# Side-chain edits to a minibinder for 7,8-dihydroneopterin aldolase

Target, 7,8-dihydroneopterin aldolase from Arcticibacter: MSATIKTISLEGIRFFSFHGFFPEEQILGTPFLVDVLTEMNSKDDDSDDLNLTVNYGRLFEITEEEMKIPRKLLEKVASSILNRIKHEFPELTKISVIIKKLTLPVRGEMQNAKVMLTYTR

Starting binder, 90 residues: HRNLSRRERERELRETLARYAENPRVYIYFLIFIMEERFGMDEKELRKYLKERYGYDDDEVKDILKKQKKFYKENPDLFDAMKEFLGFNQ

The two are predicted to dock like this:
């Protein structure tokens, strides 16, 4: 039995999207960064078989589609991405979705506001 | 002879405004404009909005509102762009 753990990740995907709790935020839009991290057990490290790995192109497509649907809560966006990945790739043992809002109208200086959801089987 | 469709013009405006709004200060000036023009807030309501929603204190609120008015006077094309943009996003 193989003990290899495989990680496939998309990091720093930039989107301009219209998520926001307040209506003026949804009207104007803002830039976001998204990370998608997945983990699975590898059965055969010597195989060149796409069926034994996660298609990162498909991870990007799911993420892109969900980022185009405006939501009030970033947690809802993250859970929608996570749930679609979980359903489509049942072999994954861990999924993390990170969404960062890059421009904030709040008092003070900060790099971003971050939401992270992690599924572990 | 038309040069841009309604959808193309809206996209052009959105892209232009988005570039300016990468600056957090400009971003909040645009949010204030939306609250004034779309939601009808007066200055008293805007002061409350900035304090309660975004955590600014009284002195900061006065400064933001003063500088936002100056910003649009100095950038009349952006003022017009915001008005046109809001016309697309009823």
């Amino acid at each position: 039995m193989s003990a290899t753990i495989k990680t496939i990740s998309l990091e720093g995907i930039r989107f301009f999207s219209f998520h926001g709790f307040f209506p003026e935020e949804q009207i104007l839009g803002t830039p976001f960064l998204v990370d998608v991290l997945t983990e699975m057990n590898s059965k055969d490290d010597d195989s060149d078989d796409l069926n034994l790995t996660v298609n990162y192109g498909r991870l990007f497509e799911i993420t892109e589609e969900e980022m185009k649907i405006p939501r009030k809560l970033l947690e809802k966006v993250a859970s929608s991405i996570l749930n679609r990945i979980k359903h489509e790739f049942p072999e994954l043992t861990k999924i993390s979705v990170i969404i960062k809002k890059l421009t904030l109208p709040v008092r003070g200086e900060m790099q971003n506001a971050k939401v992270m959801l992690t599924y572990t089987r | 002879h038309r040069n841009l469709s309604r959808r193309e013009r809206e996209r052009e405006l959105r892209e232009t405004l988005a570039r300016y709004a990468e600056n957090p200060r400009v971003y909040i000036y645009f949010l204030i404009f939306i609250m004034e023009e779309r939601f009808g807030m007066d200055e008293k309501e805007l002061r409350k909005y900035l304090k309660e929603r975004y955590g600014y204190d009284d002195d900061e609120v006065k400064d933001i509102l003063k500088k936002q008015k100056k910003f649009y006077k100095e950038n009349p094309d952006l003022f017009d762009a915001m008005k046109e943009f809001l016309g697309f996003n009823q």

The target site comprises a short helix (Pro23 to Leu28), nearby strand and loop residues including Phe16, Phe22, Thr30 and Pro31, and a loop from Leu102 to Arg107. All structures and outcomes here are computed, not measured. Each trial edits the binder and is compared with the reference, the best design up to that point.

## Contacts with the target loop and helix

Trial 1 changes Glu60 to Ile in binder helix 4, and predicted affinity falls. Glu60 lies against target Arg107 and forms a salt bridge with it, whereas Ile makes no lasting contact. A hydrophobic side chain seems a poor neighbor for this positive charge.

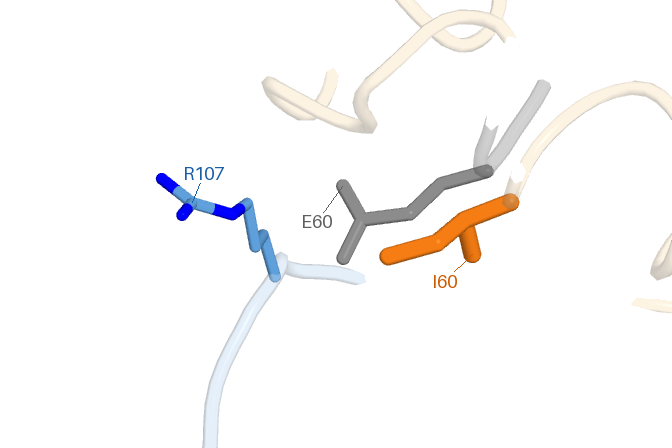
Glu60 to Ile beside target Arg107, with the old side chain gray, the new one orange and target residues blue. Dashes in these pictures mark polar contacts in a single prediction; the text counts only contacts that most of the models share.

Trial 2 combines Ala21 to Asn, Met35 to Tyr and Gly55 to Tyr, and is predicted to be tolerated. Asn21 reaches target Phe16 and hydrogen-bonds to the target Leu28 backbone, Tyr35 adds a hydrogen bond to target Glu24, and Tyr55 meets target Val106. Binder Tyr27 and Leu31 lose some hydrophobic packing, possibly offsetting these gains.

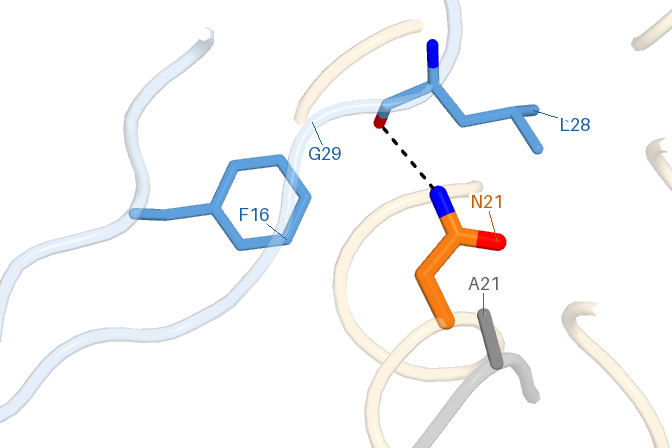
Ala21 to Asn, with target Phe16, Leu28 and Gly29.

Trial 3, Met35 to Leu in helix 2, outperforms the reference in silico and replaces it. Both side chains rest on target Glu24, which binder Phe39 now also touches, while binder Arg53 and Asp57 lose salt bridges. The less flexible Leu may fit better, but the contacts do not clearly explain the gain.

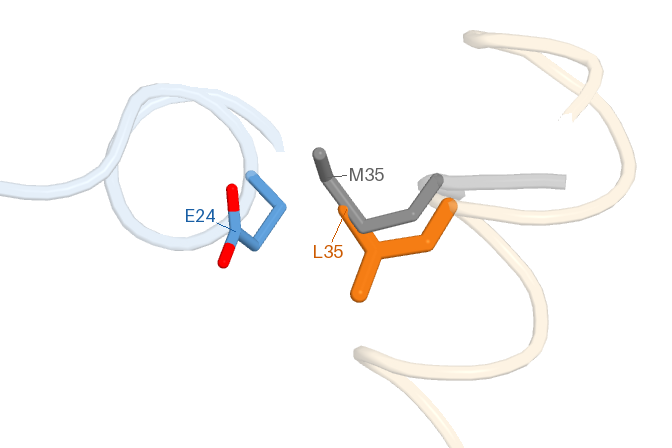
Met35 to Leu, with target Glu24.

## Between the target helix and loop

Trial 4 pairs Tyr27 to Arg with Tyr49 to Arg, leaving predicted affinity essentially unchanged. Tyr27, in helix 2, spans target Leu28, Thr30 and Thr103 to Pro105. Arg27 gives up target Leu104 and Pro105 but hydrogen-bonds to target Gly29, Thr30 and Thr103. In helix 3, Arg49 replaces a hydrogen bond to target Glu24 with a salt bridge. Polar gains may balance the lost packing.

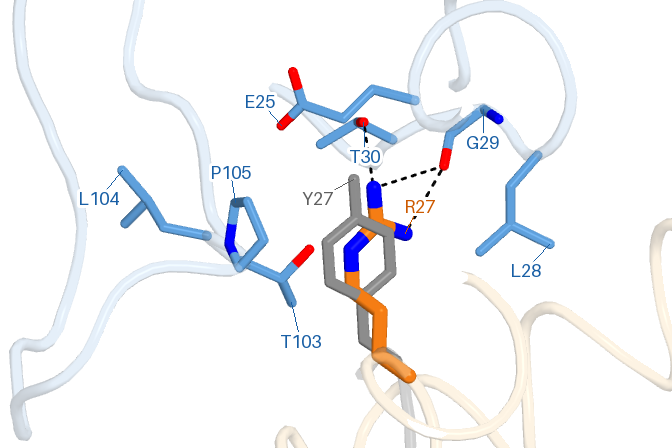
Tyr27 to Arg, with target Leu28, Gly29, Thr30 and Thr103 to Pro105.

With Tyr27 to Ala in trial 5, the modelled interaction gets much weaker. No reliable bound arrangement emerges. A methyl group cannot bridge the target helix and loop as the ring does, suggesting that this position anchors the binder.

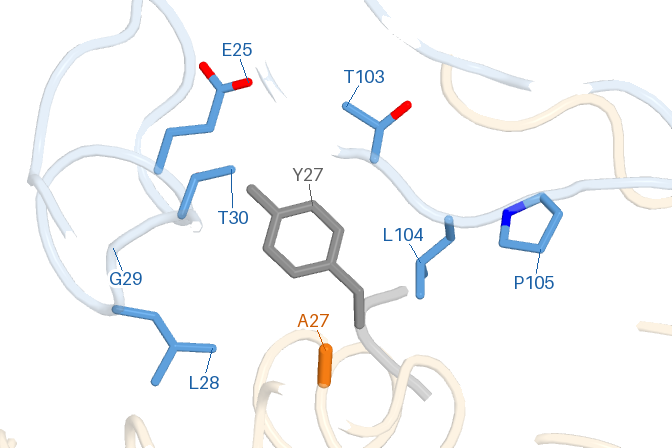
Tyr27 to Ala, with target Glu25, Leu28, Thr30 and Thr103 to Pro105.

## The target strands and Pro105

Trial 6 makes Glu22 to Tyr and Arg53 to Ala, a pair predicted to be advantageous. In helix 1, position 22 trades a salt bridge with target Arg14 for ring packing against target Pro31 and Leu102. Ala53 keeps the contact with target Phe22 without a long charged chain, and binder Ala21 gains contacts with target Phe16 and Thr103. Either edit could be responsible, and both enter the reference.

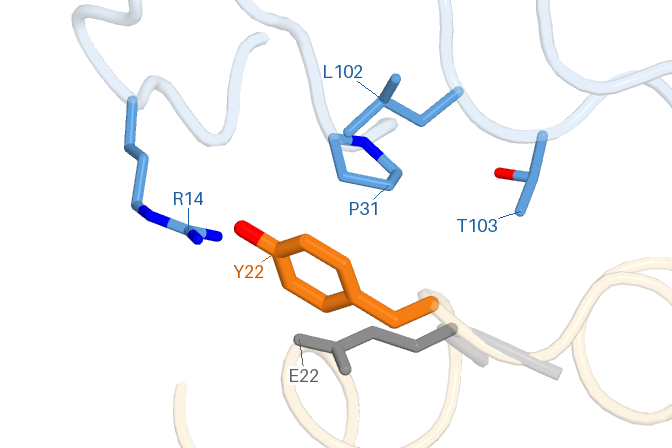
Glu22 to Tyr, with target Arg14, Pro31, Leu102 and Thr103.

Trial 7, Ile28 to Phe in helix 2, underperforms in silico. Both residues touch target Pro105, but the backbone hydrogen bond from binder Ala21 to target Thr103 disappears. The larger ring may nudge the binder away from the loop.

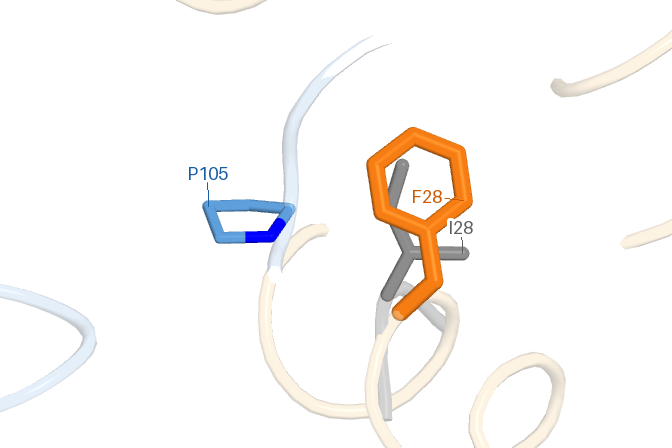
Ile28 to Phe, with target Pro105.

Trial 8 introduces Pro24 to Thr, Leu35 to Gly and Tyr54 to Lys, and predicted affinity falls sharply. Thr24 only grazes target Thr103, and Gly35 leaves target Glu24. Lys54 forms a salt bridge with target Glu25 but loses the tyrosine's contacts with target Phe22 and Glu24. Gly may also destabilize helix 2, though no single edit can be blamed.

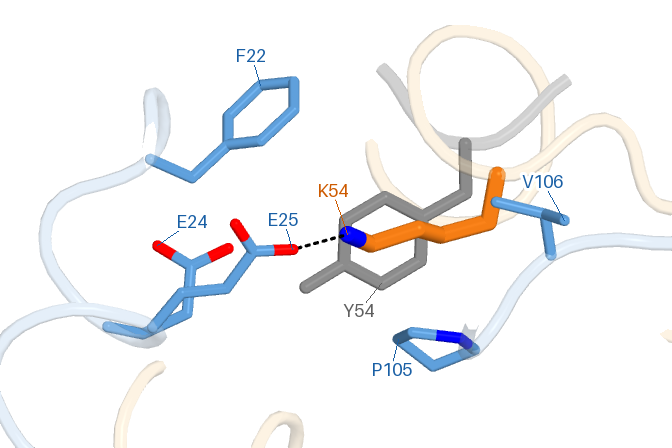
Tyr54 to Lys, with target Phe22, Glu24, Glu25, Pro105 and Val106.

## Around target Phe16, Glu24 and Leu28

In trial 9, Ala21 to Asn with Tyr27 to Leu is predicted to be severely damaging. The binder has no dependable placement. Since Asn21 is tolerated in trial 2, suspicion falls on Leu27, which lacks the tyrosine's reach and cannot hydrogen-bond to target Glu25 or Thr30.

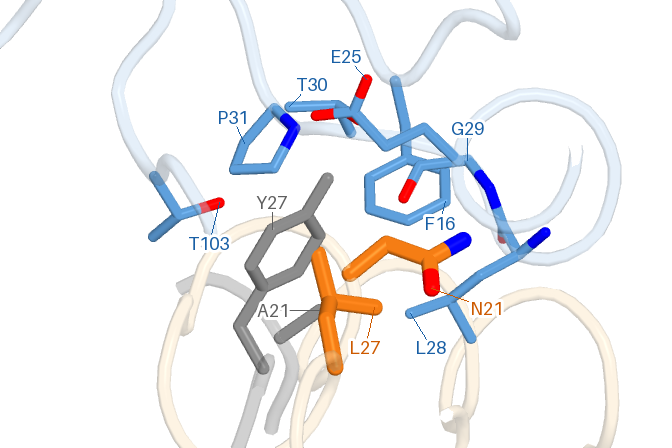
Tyr27 to Leu and Ala21 to Asn, laid onto the earlier design's pose, with target Phe16, Glu25, Leu28, Thr30 and Thr103.

Trial 10 combines Ala18 to Gln, Tyr49 to His and Asp80 to Glu, with little change in predicted affinity. Gln18 still touches target Phe16, and His49 keeps the hydrogen bond to target Glu24, though not the packing. Position 80 stays off the interface. Another hydrogen-bond donor apparently serves at position 49.

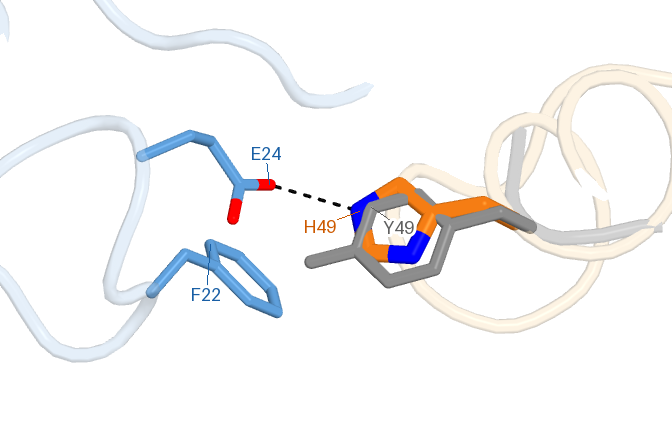
Tyr49 to His, with target Phe22 and Glu24.

After Tyr22 to Gln, Tyr27 to Gln and Tyr49 to Arg in trial 11, the modelled interaction gets far weaker. The binder shifts: Gln22 leaves the target, Gln27 moves to target Phe16, and Arg49 meets target Pro105 instead of Glu24. Arg49 is tolerated in trial 4, so losing the rings at 22 and 27 is the likelier cause.

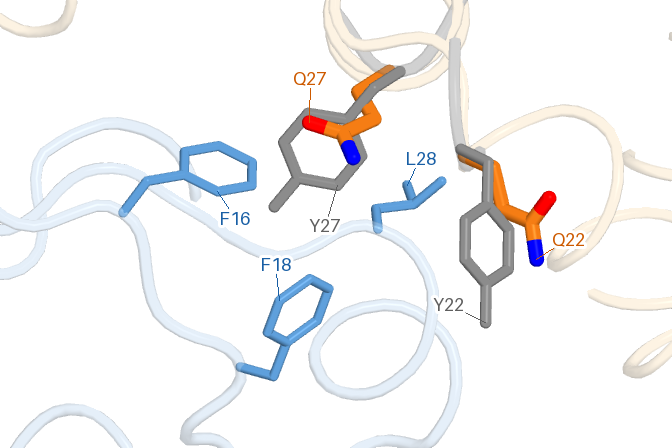
Tyr27 to Gln and Tyr22 to Gln, with the old binder laid onto the new pose, beside target Phe16, Phe18 and Leu28.

## The rim and the target helix

Trial 12, Tyr29 to Ile with Phe88 to Leu, performs on a par with the reference in silico. Neither position holds a contact with the target before or after, which probably explains the indifference.

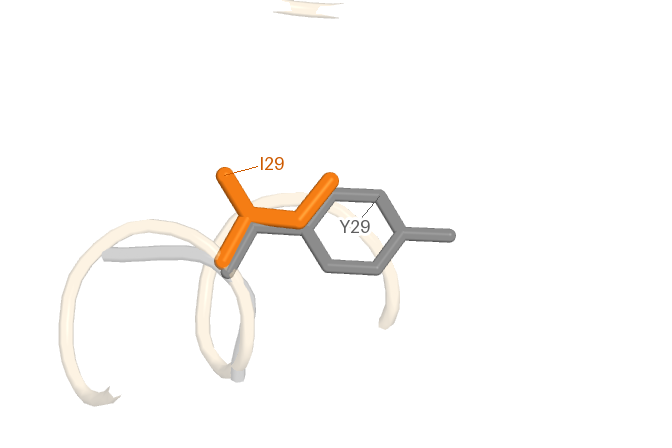
Tyr29 to Ile, with no target residue near enough to draw.

Trial 13 makes Ala21 to Tyr, Asn23 to Met and Phe85 to Ile, and predicted affinity holds level. Tyr21 extends to target Leu28 and Pro31, while Met23 stays clear of the target. Ile85 loses the phenylalanine's packing against target Ile27 and Leu28, so gains and losses may cancel.

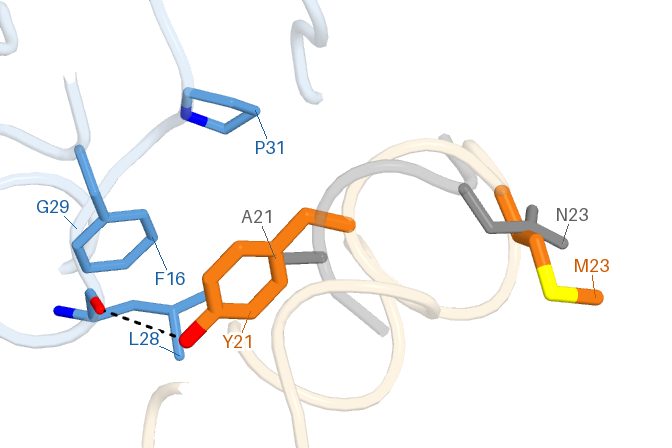
Ala21 to Tyr and Asn23 to Met, with target Phe16, Leu28, Gly29 and Pro31.

Trial 14, Leu35 to Tyr, underperforms by a wide margin in silico. Tyr35 adds a hydrogen bond to target Glu24, but binder Tyr27 loses target Glu25 and Leu104, and binder Leu31 loses target Glu25. The ring may disturb the seating of helix 2. Its tolerance in trial 2 comes against Met35 and alongside other edits.

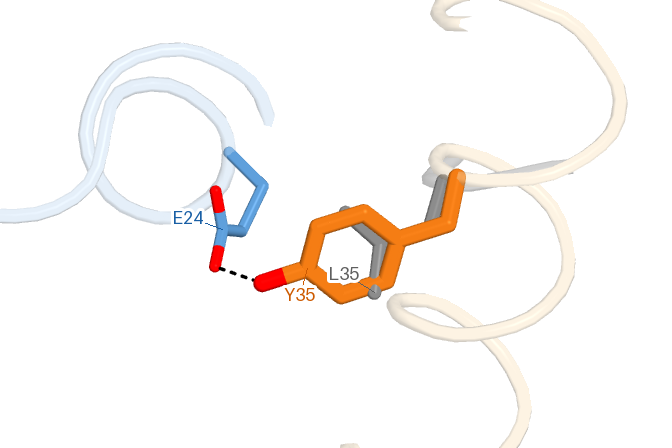
Leu35 to Tyr, with target Glu24.

## The target loop and Phe22

Trial 15 combines Ile28 to Leu, Glu60 to Asp and Phe88 to Leu, and predicted affinity rises. The new side chains only brush target Pro105, Arg107 and Ile27, respectively, and Asp60 keeps the negative charge without the salt bridge. Elsewhere, binder Leu17, Ala21 and Tyr54 gain packing with target Leu28, Pro31 and Val106, respectively. The benefit may therefore be indirect, and it cannot be assigned to one edit. This design becomes the reference.

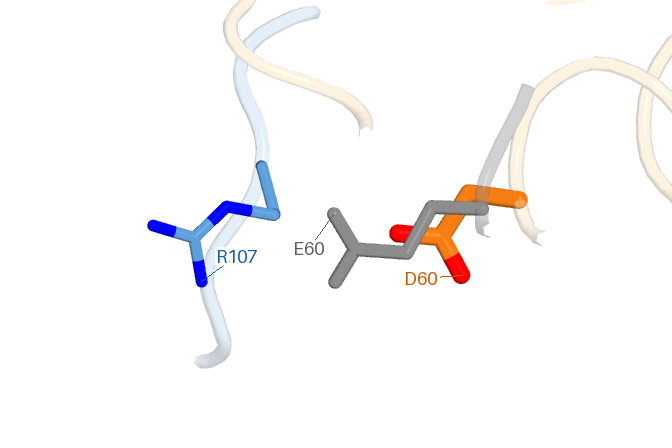
Glu60 to Asp, with target Arg107.

With Tyr27 to His, Phe39 to Leu and Tyr49 to Phe in trial 16, the modelled interaction gets weaker. His27 hydrogen-bonds to target Gly29 and Thr103 but no longer covers target Leu28, Leu104 or Pro105. Leu39 hardly reaches the target helix, and Phe49 lacks the hydroxyl that bonds to target Glu24. Each loss could contribute.

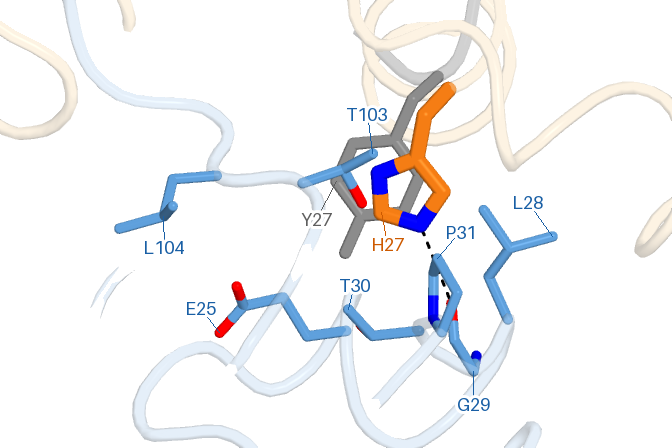
Tyr27 to His, with target Leu28, Gly29, Thr30, Thr103 and Leu104.

Trial 17, Ala53 to Lys in helix 3, is predicted to be damaging. Lys still touches target Phe22 but finds no salt bridge, and binder Leu17 and Ala21 lose target Leu28 and Pro31. A long, positive side chain seems less suitable here than a small one, consistent with trial 6.

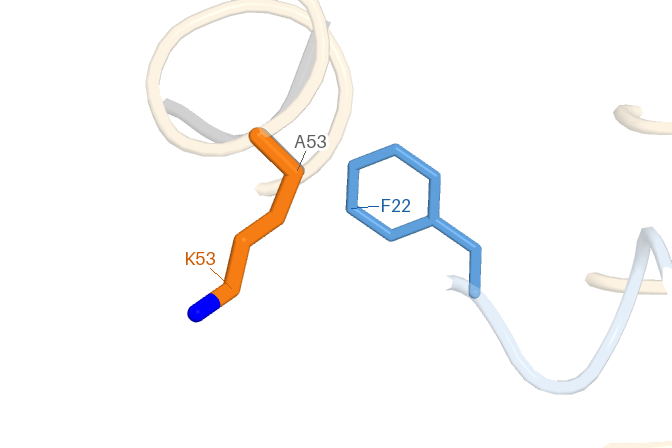
Ala53 to Lys, with target Phe22.

## What the target favors

The best design comes from trial 15 and carries Glu22 to Tyr, Ile28 to Leu, Met35 to Leu, Arg53 to Ala, Glu60 to Asp and Phe88 to Leu. It far outperforms the starting binder in silico, and its interface is predicted with confidence.

Final binder: HRNLSRRERERELRETLARYAYNPRVYLYFLIFILEERFGMDEKELRKYLKEAYGYDDDDVKDILKKQKKFYKENPDLFDAMKEFLGLNQ

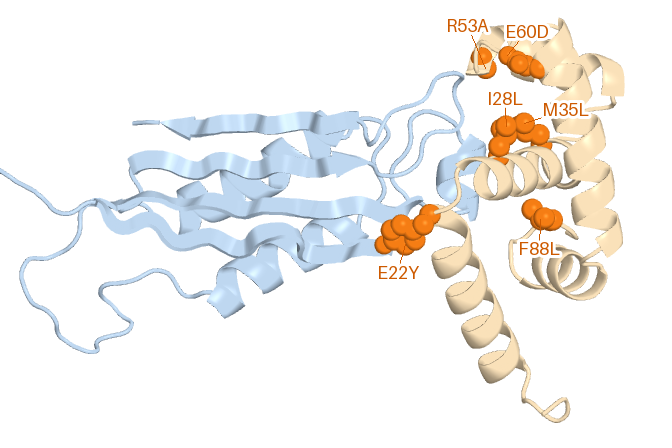
The final complex, with the target pale blue, the binder pale orange and side chains that differ from the start as orange spheres.

The predictions favor a long side chain with both packing surface and hydrogen-bonding capacity at binder position 27, between the target helix and loop. Tyr serves well, and Arg is tolerated alongside Arg49. Ala is highly unfavorable, and designs containing Leu, Gln or His also fare worse.

Against the target helix, the predictions favor hydrophobic packing from binder Leu31, Ile34, Leu35 and Phe39, with a hydrogen-bond donor at position 49 for target Glu24. Binder Tyr54 and Tyr56 hold the target loop from Pro105 to Arg107, partly through backbone hydrogen bonds. The best design also places binder Tyr22 on target Pro31, a small residue at 53 by target Phe22, and an acidic residue at 60 near target Arg107.

The models argue against Phe at binder position 28, Tyr in place of Leu35, Lys at 53 and Ile at 60. An added hydrogen bond or salt bridge does not by itself raise predicted affinity, particularly when packing is lost elsewhere.